Designing a Minibinder for a Bacterial MerR-Type Protein

A methionine sits at the heart of the site on this target, a bacterial HTH MerR-type domain-containing protein, with a long, mostly hydrophobic helical surface running out on either side. The starting binder, 76 residues long, lays two helices along that surface. All structures and binding outcomes here come from computation, not measurement.

Target sequence: MKRYSIDTLIEILDVRPSFIKRLEQAEIILPMVQGKETFYTEYDIGMLLLAKDLKEMGINLAGIEVILEMRERMLTIRKEADDILYRLLKYIYENIKKDRRRWKTHER

Starting binder: DREAEELLREREEPIEEFMVVNERRFRRALRENSGSGSPRTRRAFERIFRRFQLEFAIVLFAFRRVRRFLRRRRRR

The predicted pose of the binder on its target:
């Protein structure tokens, strides 16, 4: 996993440290700490890029927080939903398979 | 099956609650937005919000359809 310092993020994204700090306070960006250093990941960059785009549209921080929280939650829910639906469809299919009186309408 | 139906319901409730919370926060942010005097910004914010909210609704529709199917199969 590639690691980025806050200085690198500020330079690449052209955002103020206070903007990143506000998102950390909302627990949307959760930096990792190693010793005295804080570093960020590609997931954090993706969230910050979206936040910057929203800010440039004129959306205030409260609105940015709503959208970012929805995005983060959707990534989790989508994975969970796919897993749950796959398991249930497999279960239903296996129950249909057990009821095999139509397996082949040729007689036996 | 009743267990499968209950599993789906248990996953639906948090999503439904999150969507309610999202609606409240959206309305509050819309009132507090310094760009609220800009119809362009307001429309963009609303469009983006509604697109994300739709994703949750799609998951709920999928769960509800499967749950409805399971309910029909449980008849005596």
């Amino acid at each position: 996993m590639k690691r980025y310092s806050i200085d690198t993020l500020i330079e690449i994204l052209d955002v103020r440290p206070s903007f990143i700090k506000r998102l950390e306070q909302a627990e949307i960006i959760l930096p990792m700490v190693q010793g005295k250093e804080t570093f960020y990941t590609e997931y954090d960059i993706g969230m910050l890029l979206l936040a910057k785009d929203l800010k440039e549209m004129g959306i205030n921080l409260a609105g940015i927080e709503v959208i970012l929280e929805m995005r983060e939650r959707m990534l989790t829910i989508r994975k969970e939903a796919d897993d749950i639906l796959y398991r249930l469809l497999k279960y239903i299919y296996e129950n249909i398979k057990k009821d095999r009186r139509r397996w082949k309408t040729h007689e036996r | 099956d009743r267990e499968a139906e209950e599993l789906l319901r248990e996953r639906e409730e948090p999503i439904e609650e999150f969507m309610v919370v999202n609606e409240r926060r959206f309305r509050r942010a819309l009132r507090e937005n310094s760009g609220s005097g800009s119809p362009r910004t307001r429309r963009a914010f609303e469009r983006i919000f509604r697109r994300f909210q739709l994703e949750f609704a799609i998951v709920l529709f999928a769960f509800r359809r499967v749950r409805r199917f399971l309910r029909r199969r449980r008849r005596r």

Substitutions are always in the binder. Each design is built on the running best, initially the starting binder, and its substitutions carry forward only if it comes out ahead.

1. Does R11N+T41N+E55D reduce predicted binding? Yes, sharply. In the starting binder, R11 on helix 1 rests against target I84. On helix 2, T41 hydrogen-bonds to the backbone of target M57 and touches target G58 and I59, while E55 meets target M74. Shorter or more polar replacements may cover these hydrophobic spots poorly, but the variant has no reliable placement to inspect.

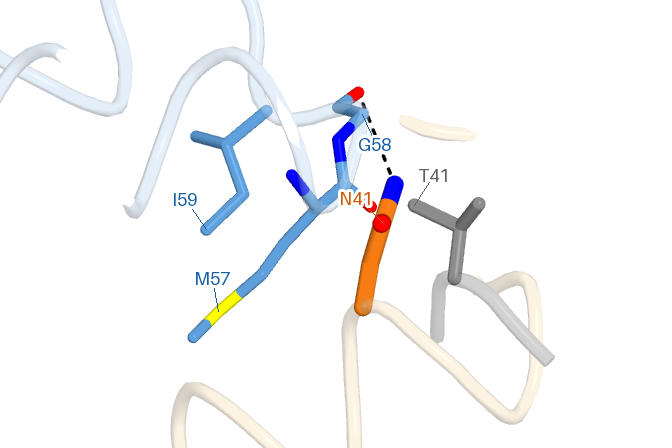
T41N beside target M57, G58 and I59, with the old side chain gray, the new one orange and target residues blue. Only one of the repeated predictions is pictured each time, with dashes for its possible hydrogen bonds; the text follows the consensus of the predictions, so the two can differ.

2. How does F56H+L70S stack up against the running best? Far behind it in the prediction. Binder F56 spans target M70, R73, M74 and I77, and binder L70, late in helix 2, meets target I92. Both become more polar, plausibly weakening separate hydrophobic patches, though the new complex is too uncertain to confirm this.

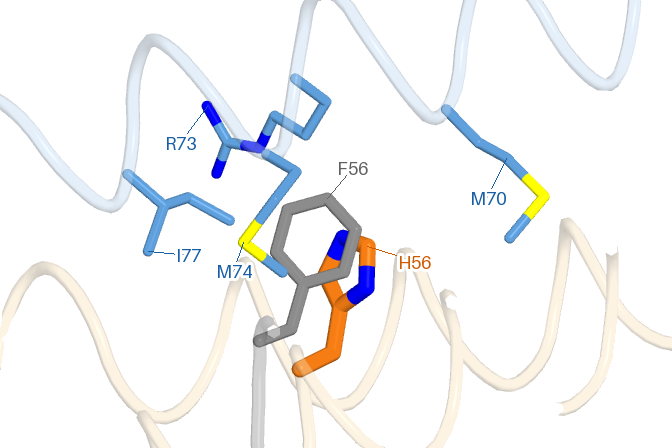
F56H beside target M70, R73, M74 and I77.

3. Consider I48V+F63Y. Does it raise, lower or preserve predicted binding? It raises it. On helix 2, the smaller valine keeps isoleucine's contacts with target M57 and I67 and adds target L54, perhaps by seating more snugly. Tyrosine retains phenylalanine's contacts with target A81 and L85. Neither is tested alone, and both carry forward in the new running best.

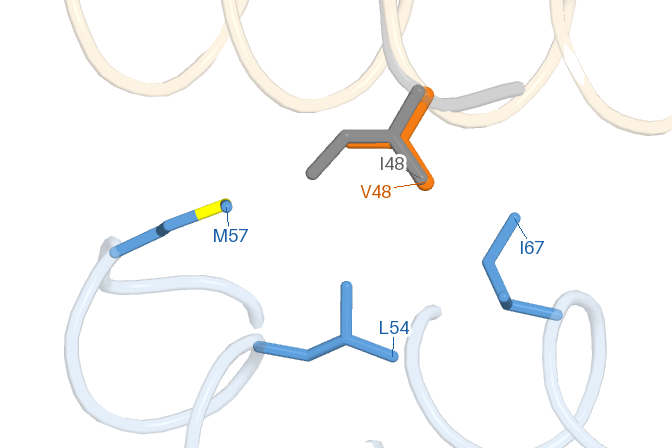
I48V beside target L54, M57 and I67.

4. Rank R11L+T41Y+Y63V against the running best: which is expected to bind more strongly? The running best, by far. Leucine removes the charge beside target I84, tyrosine puts a bulky ring by the target's G58–I59 loop, and valine removes the ring against target A81 and L85. Crowding or lost coverage could be responsible, but no dependable structure emerges.

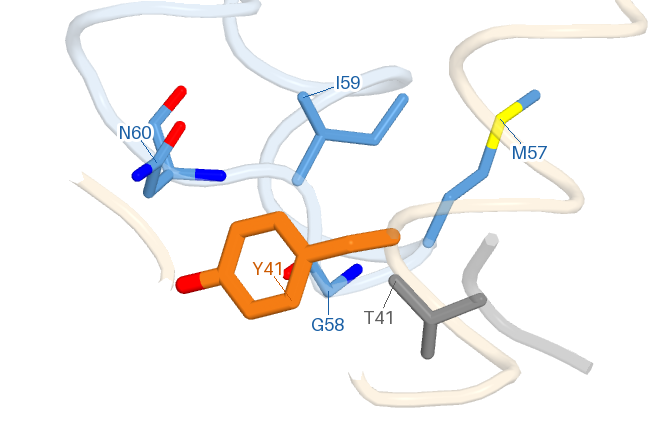
T41Y laid onto the earlier design's pose, beside target M57, G58, I59 and N60.

5. Does A44K+F45L reduce modelled binding? Yes, greatly. On helix 2, lysine lies against target M57, which alanine only grazes, while binder V48 loses that contact. Leucine keeps target I59 and I67 but loses G63. Glycine has no side chain, so the broad phenylalanine ring probably fills space beside it that leucine cannot.

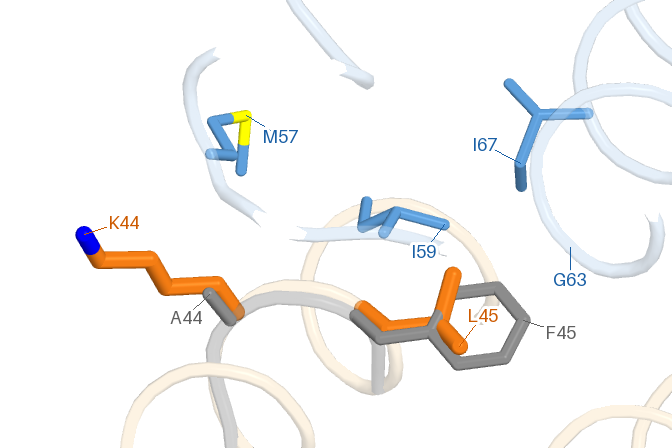
F45L and A44K beside target M57, I59, G63 and I67.

6. How does F45L+F52M compare with the running best? It is predicted to fall behind. Leucine again misses target G63, and binder V48 again loses target M57. Methionine at binder position 52 keeps target I67, M70 and R71 but gives up L50. Flat aromatic rings seem to fill this stretch better than these aliphatic replacements.

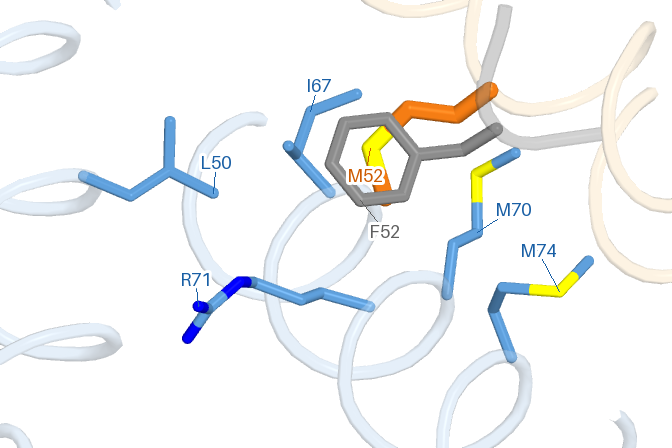
F52M beside target L50, I67, M70, R71 and M74.

7. Consider R25K+E32S. Does predicted binding rise, fall or hold? It holds. On helix 1, lysine preserves arginine's salt bridge to target E69 but loses target V66. Serine hydrogen-bonds to target N60, which glutamate only brushes, and binder F18 picks up target E69. The trades appear to balance, so the running best stands.

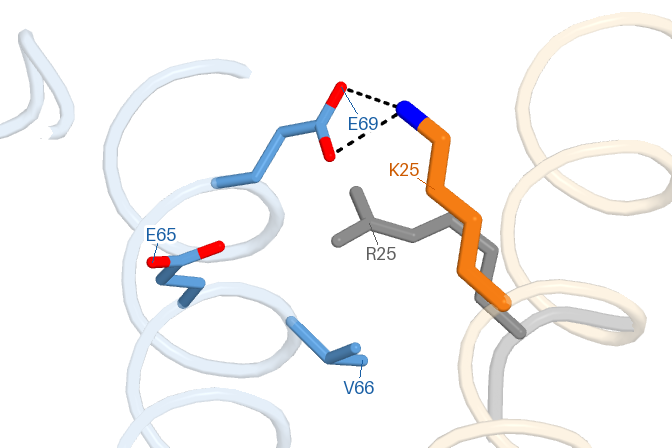
R25K beside target E65, V66 and E69.

8. Rank F18Y+F49Y against the running best: which binds more strongly in the model? Neither; they look equivalent. On helix 1, Y18 keeps target R73 and exchanges target M70 for a hydrogen bond to E69. On helix 2, Y49 keeps target I67 and M70 but loses V66. Binder N22 also leaves target M70. The new polar bond may offset the lost packing.

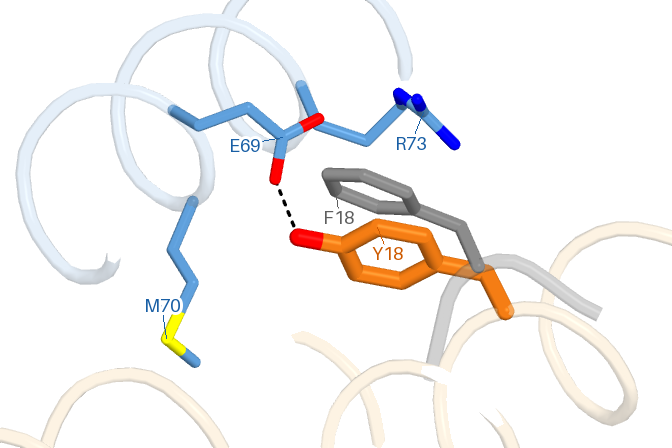
F18Y beside target E69, M70 and R73.

9. Does F18M+Y63R reduce predicted binding? Yes, severely. Methionine replaces the ring against target M70 and R73, and arginine brings a charge to nonpolar target A81 and L85. That mismatch is a plausible cause, but the complex cannot be modelled with confidence and the two effects remain inseparable.

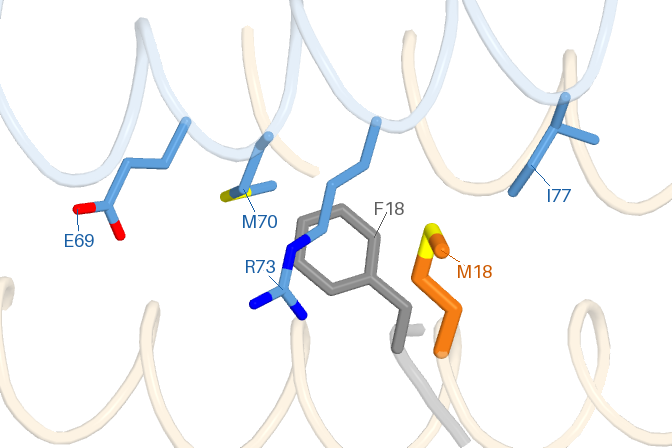
F18M beside target E69, M70, R73 and I77.

10. How does L7V+E32D+F56W stack up against the running best? Far behind, as computed. Binder L7 only skims target I84, and binder E32 skims target N60 and A62. Suspicion therefore falls on tryptophan, which may be too large for phenylalanine's place among target M70, R73, M74 and I77. No trustworthy structure is available to check.

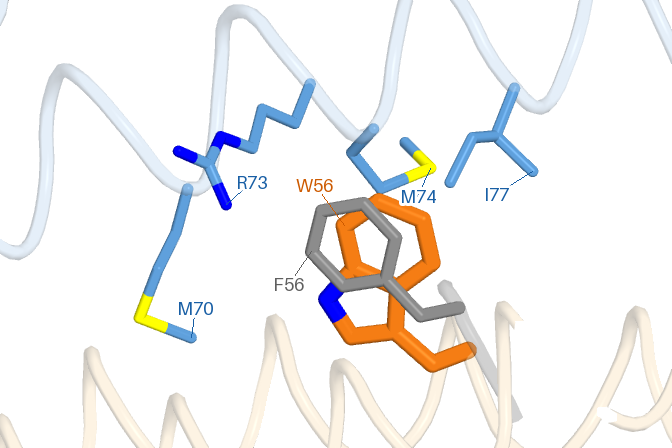
F56W beside target M70, R73, M74 and I77.

11. Consider N22S+F56L+R73L. Does it raise, lower or preserve expected binding? It lowers it. Serine keeps asparagine's contact with target M70, and binder position 73 loses only a faint touch on target N95. The clearest change is at binder position 56, where leucine holds target M74 and I77 but falls short of M70 and R73.

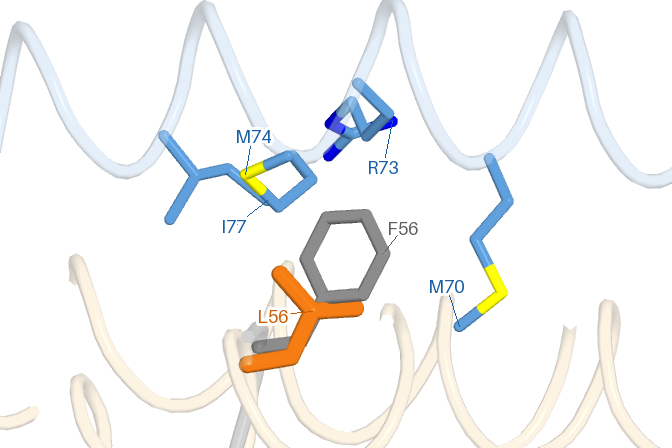
F56L beside target M70, R73, M74 and I77.

12. Rank F49W+F56E against the running best: which is predicted to bind more strongly? They come out about even. Tryptophan keeps target M70 but loses V66 and I67, and glutamate merely grazes target M74. Binder F45 loses target G63 and I67, and binder N33 its hydrogen bond to target N60. However, binder F18 now reaches target M74 and I77, and binder F26 reaches target I67. These helix 1 rings may compensate by covering the vacated surface.

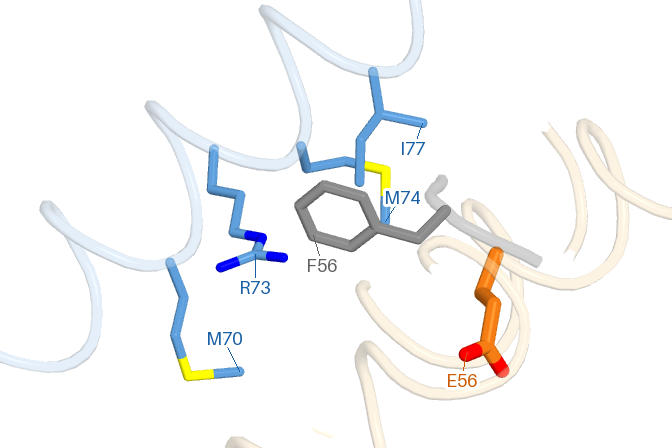
F56E beside target M70, R73, M74 and I77.

13. Does A29V+V48M reduce computed binding? Yes, it does. On helix 1, valine adds target G63 to alanine's contact with target A62. Methionine keeps target L54 and I67 but loses M57, while binder N33 leaves target N60 and binder F49 leaves target I67. The longer side chain at position 48 may unsettle a close fit.

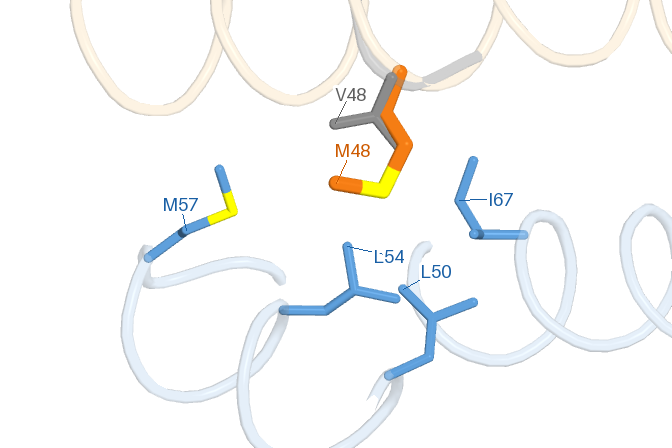
V48M beside target L50, L54, M57 and I67.

14. How does F56L+R75A fare against the running best? It trails in the prediction. Binder position 75 makes no lasting target contact with either side chain, while L56 again loses target M70 and R73. This comes close to isolating F56L, and suggests that the ring's reach matters when nothing else covers for it.

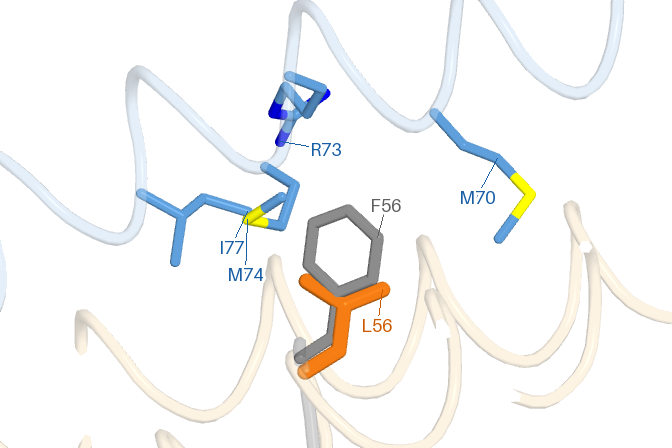
F56L beside target M70, R73, M74 and I77.

15. Consider N22Y+F45M+R73L. Does modelled binding rise, fall or hold? It falls steeply. Tyrosine keeps target M70 and adds E69, while leucine trades a graze of target N95 for one of I92. Methionine retains target I59 but loses G63 and I67. Binder F18, V48 and F49 lose target M70, M57 and I67, respectively. These central losses apparently outweigh new contacts from binder N33 to the target G58 backbone and from binder V66 to target L85.

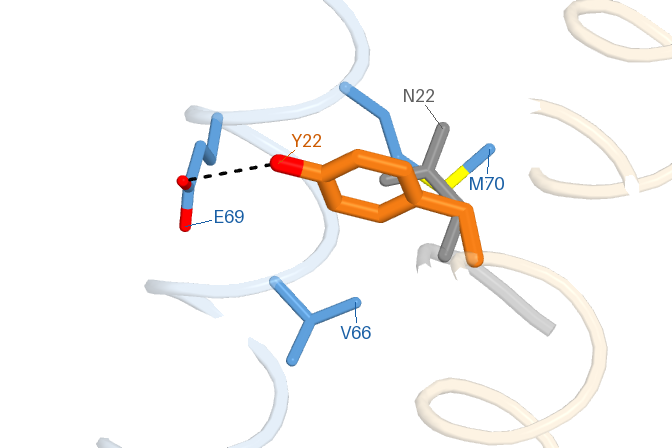
N22Y beside target V66, E69 and M70.

16. Rank F18A+F26Y+A29V against the running best: which is expected to bind more strongly? The variant. Valine again spans target A62 and G63, position 26 still only brushes target V66, and binder V66 gains target L85. Yet alanine gives up target M70 and R73, and binder N33 and T41 lose their backbone hydrogen bonds to target N60 and M57. The contacts do not fully explain the gain. All three substitutions carry forward in the new running best.

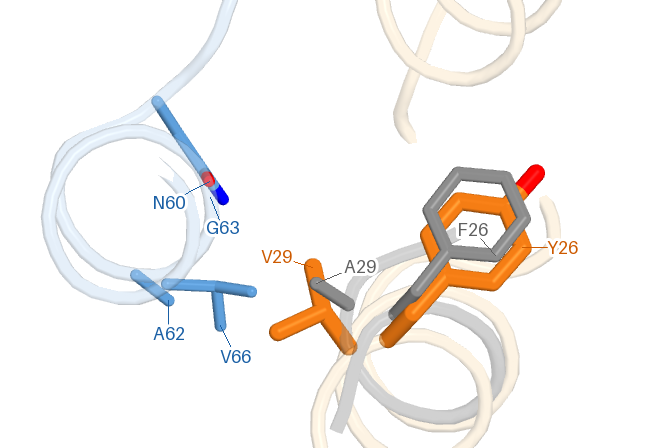
A29V and F26Y beside target N60, A62, G63 and V66.

17. Does R11K+G37M+F56L reduce predicted binding? Yes. Lysine preserves arginine's contact with target I84 and its salt bridge to target E80, and methionine in the binder's loop just reaches target N60. Leucine once more loses target M70 and R73, the likeliest cost. Binder F52 gains target M74, but binder F49 and V66 lose target I67 and L85, respectively.

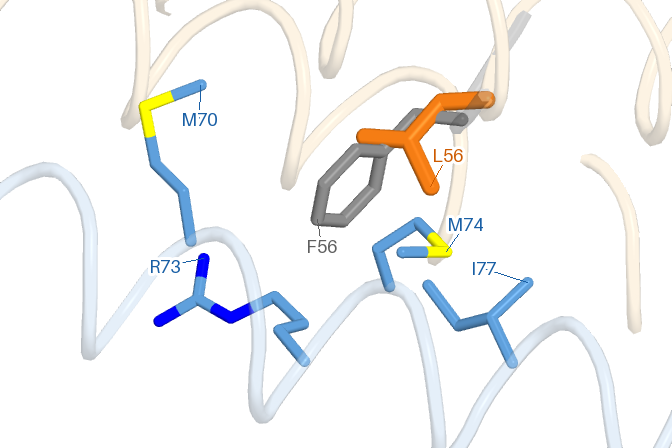
F56L beside target M70, R73, M74 and I77.

18. How does V48L+Q53Y+E55L stack up against the running best? Far behind it in the model. L48 reshapes the side chain facing target L54, M57 and I67, and Y53 adds bulk where glutamine grazes target M70. L55 cannot keep glutamate's salt bridge to target R78, beside M74. Crowding and lost charge pairing are both possible, but the variant's placement is unreliable.

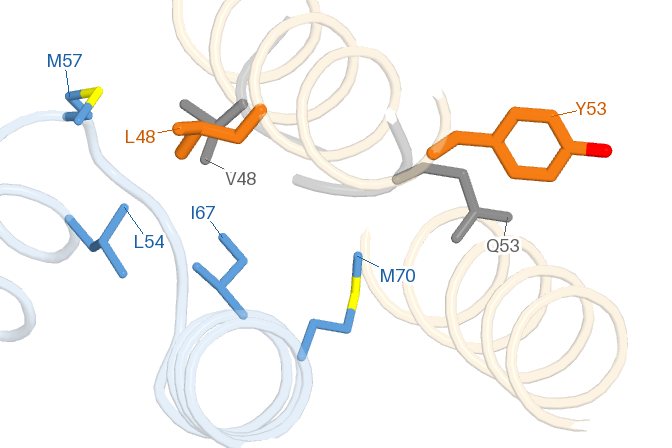
V48L and Q53Y beside target L54, M57, I67 and M70.

19. Consider R11K+A62R. Does it raise, lower or preserve predicted binding? It preserves it. Lysine again maintains the contacts with target E80 and I84. On helix 2, arginine firms up alanine's faint contact with target L85 and forms a salt bridge to target D82. Binder A44, F52 and V59 gain target M57, M74 and R78, respectively, while binder F49 loses target I67. Added contacts bring no clear advantage, and the running best stands.

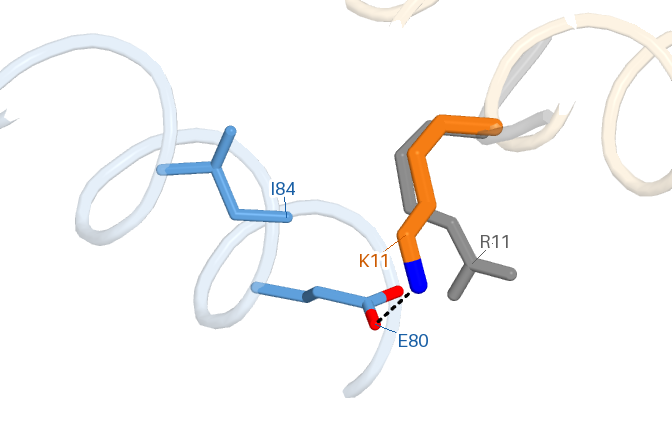
R11K beside target E80 and I84.

The best design overall is design 16, which carries F18A+F26Y+A29V+I48V+F63Y. It is predicted to bind better than the starting binder, with a confidently modelled interface.

Final binder: DREAEELLREREEPIEEAMVVNERRYRRVLRENSGSGSPRTRRAFERVFRRFQLEFAIVLFAYRRVRRFLRRRRRR

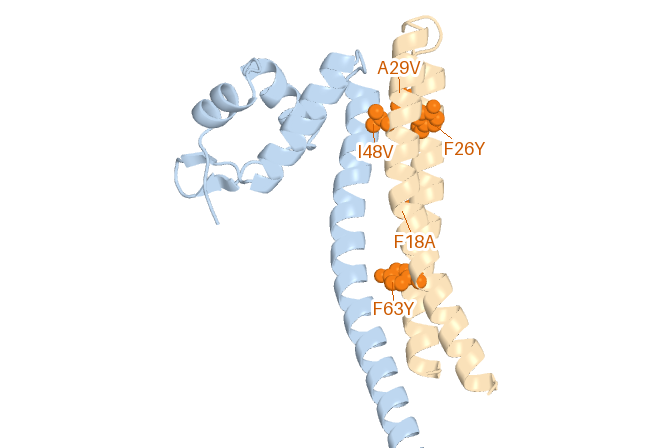
The final complex, with the target pale blue, the binder pale orange and side chains that differ from the start as orange spheres.

For this target, the predictions favor a hydrophobic face on helix 2, centered on phenylalanines. Binder F45 covers target I59, G63 and I67, binder F52 covers target L50, I67, M70 and R71, and binder F56 covers target M70, R73, M74 and I77. Binder position 49 also carries a ring, with more latitude in its type. A compact valine suits binder position 48, and an aromatic residue suits position 63, against target A81 and L85. Binder V66, F69 and L70 extend the face to target L85 and I92.

Along the edges, the favored designs pair charges: arginine or lysine at binder positions 11 and 25 with target E80 and E69, and binder E55 with target R78. Valine at binder position 29 fits beside target A62 and G63, and position 18 can do without a ring.

The predictions argue against aliphatic replacements for binder F45 or F52, leucine or methionine at position 48, and valine or arginine at position 63. Replacing binder T41 also accompanies poor results, as does replacing F56, except when other rings take over its patch. Because substitutions come in groups, these preferences remain inferences.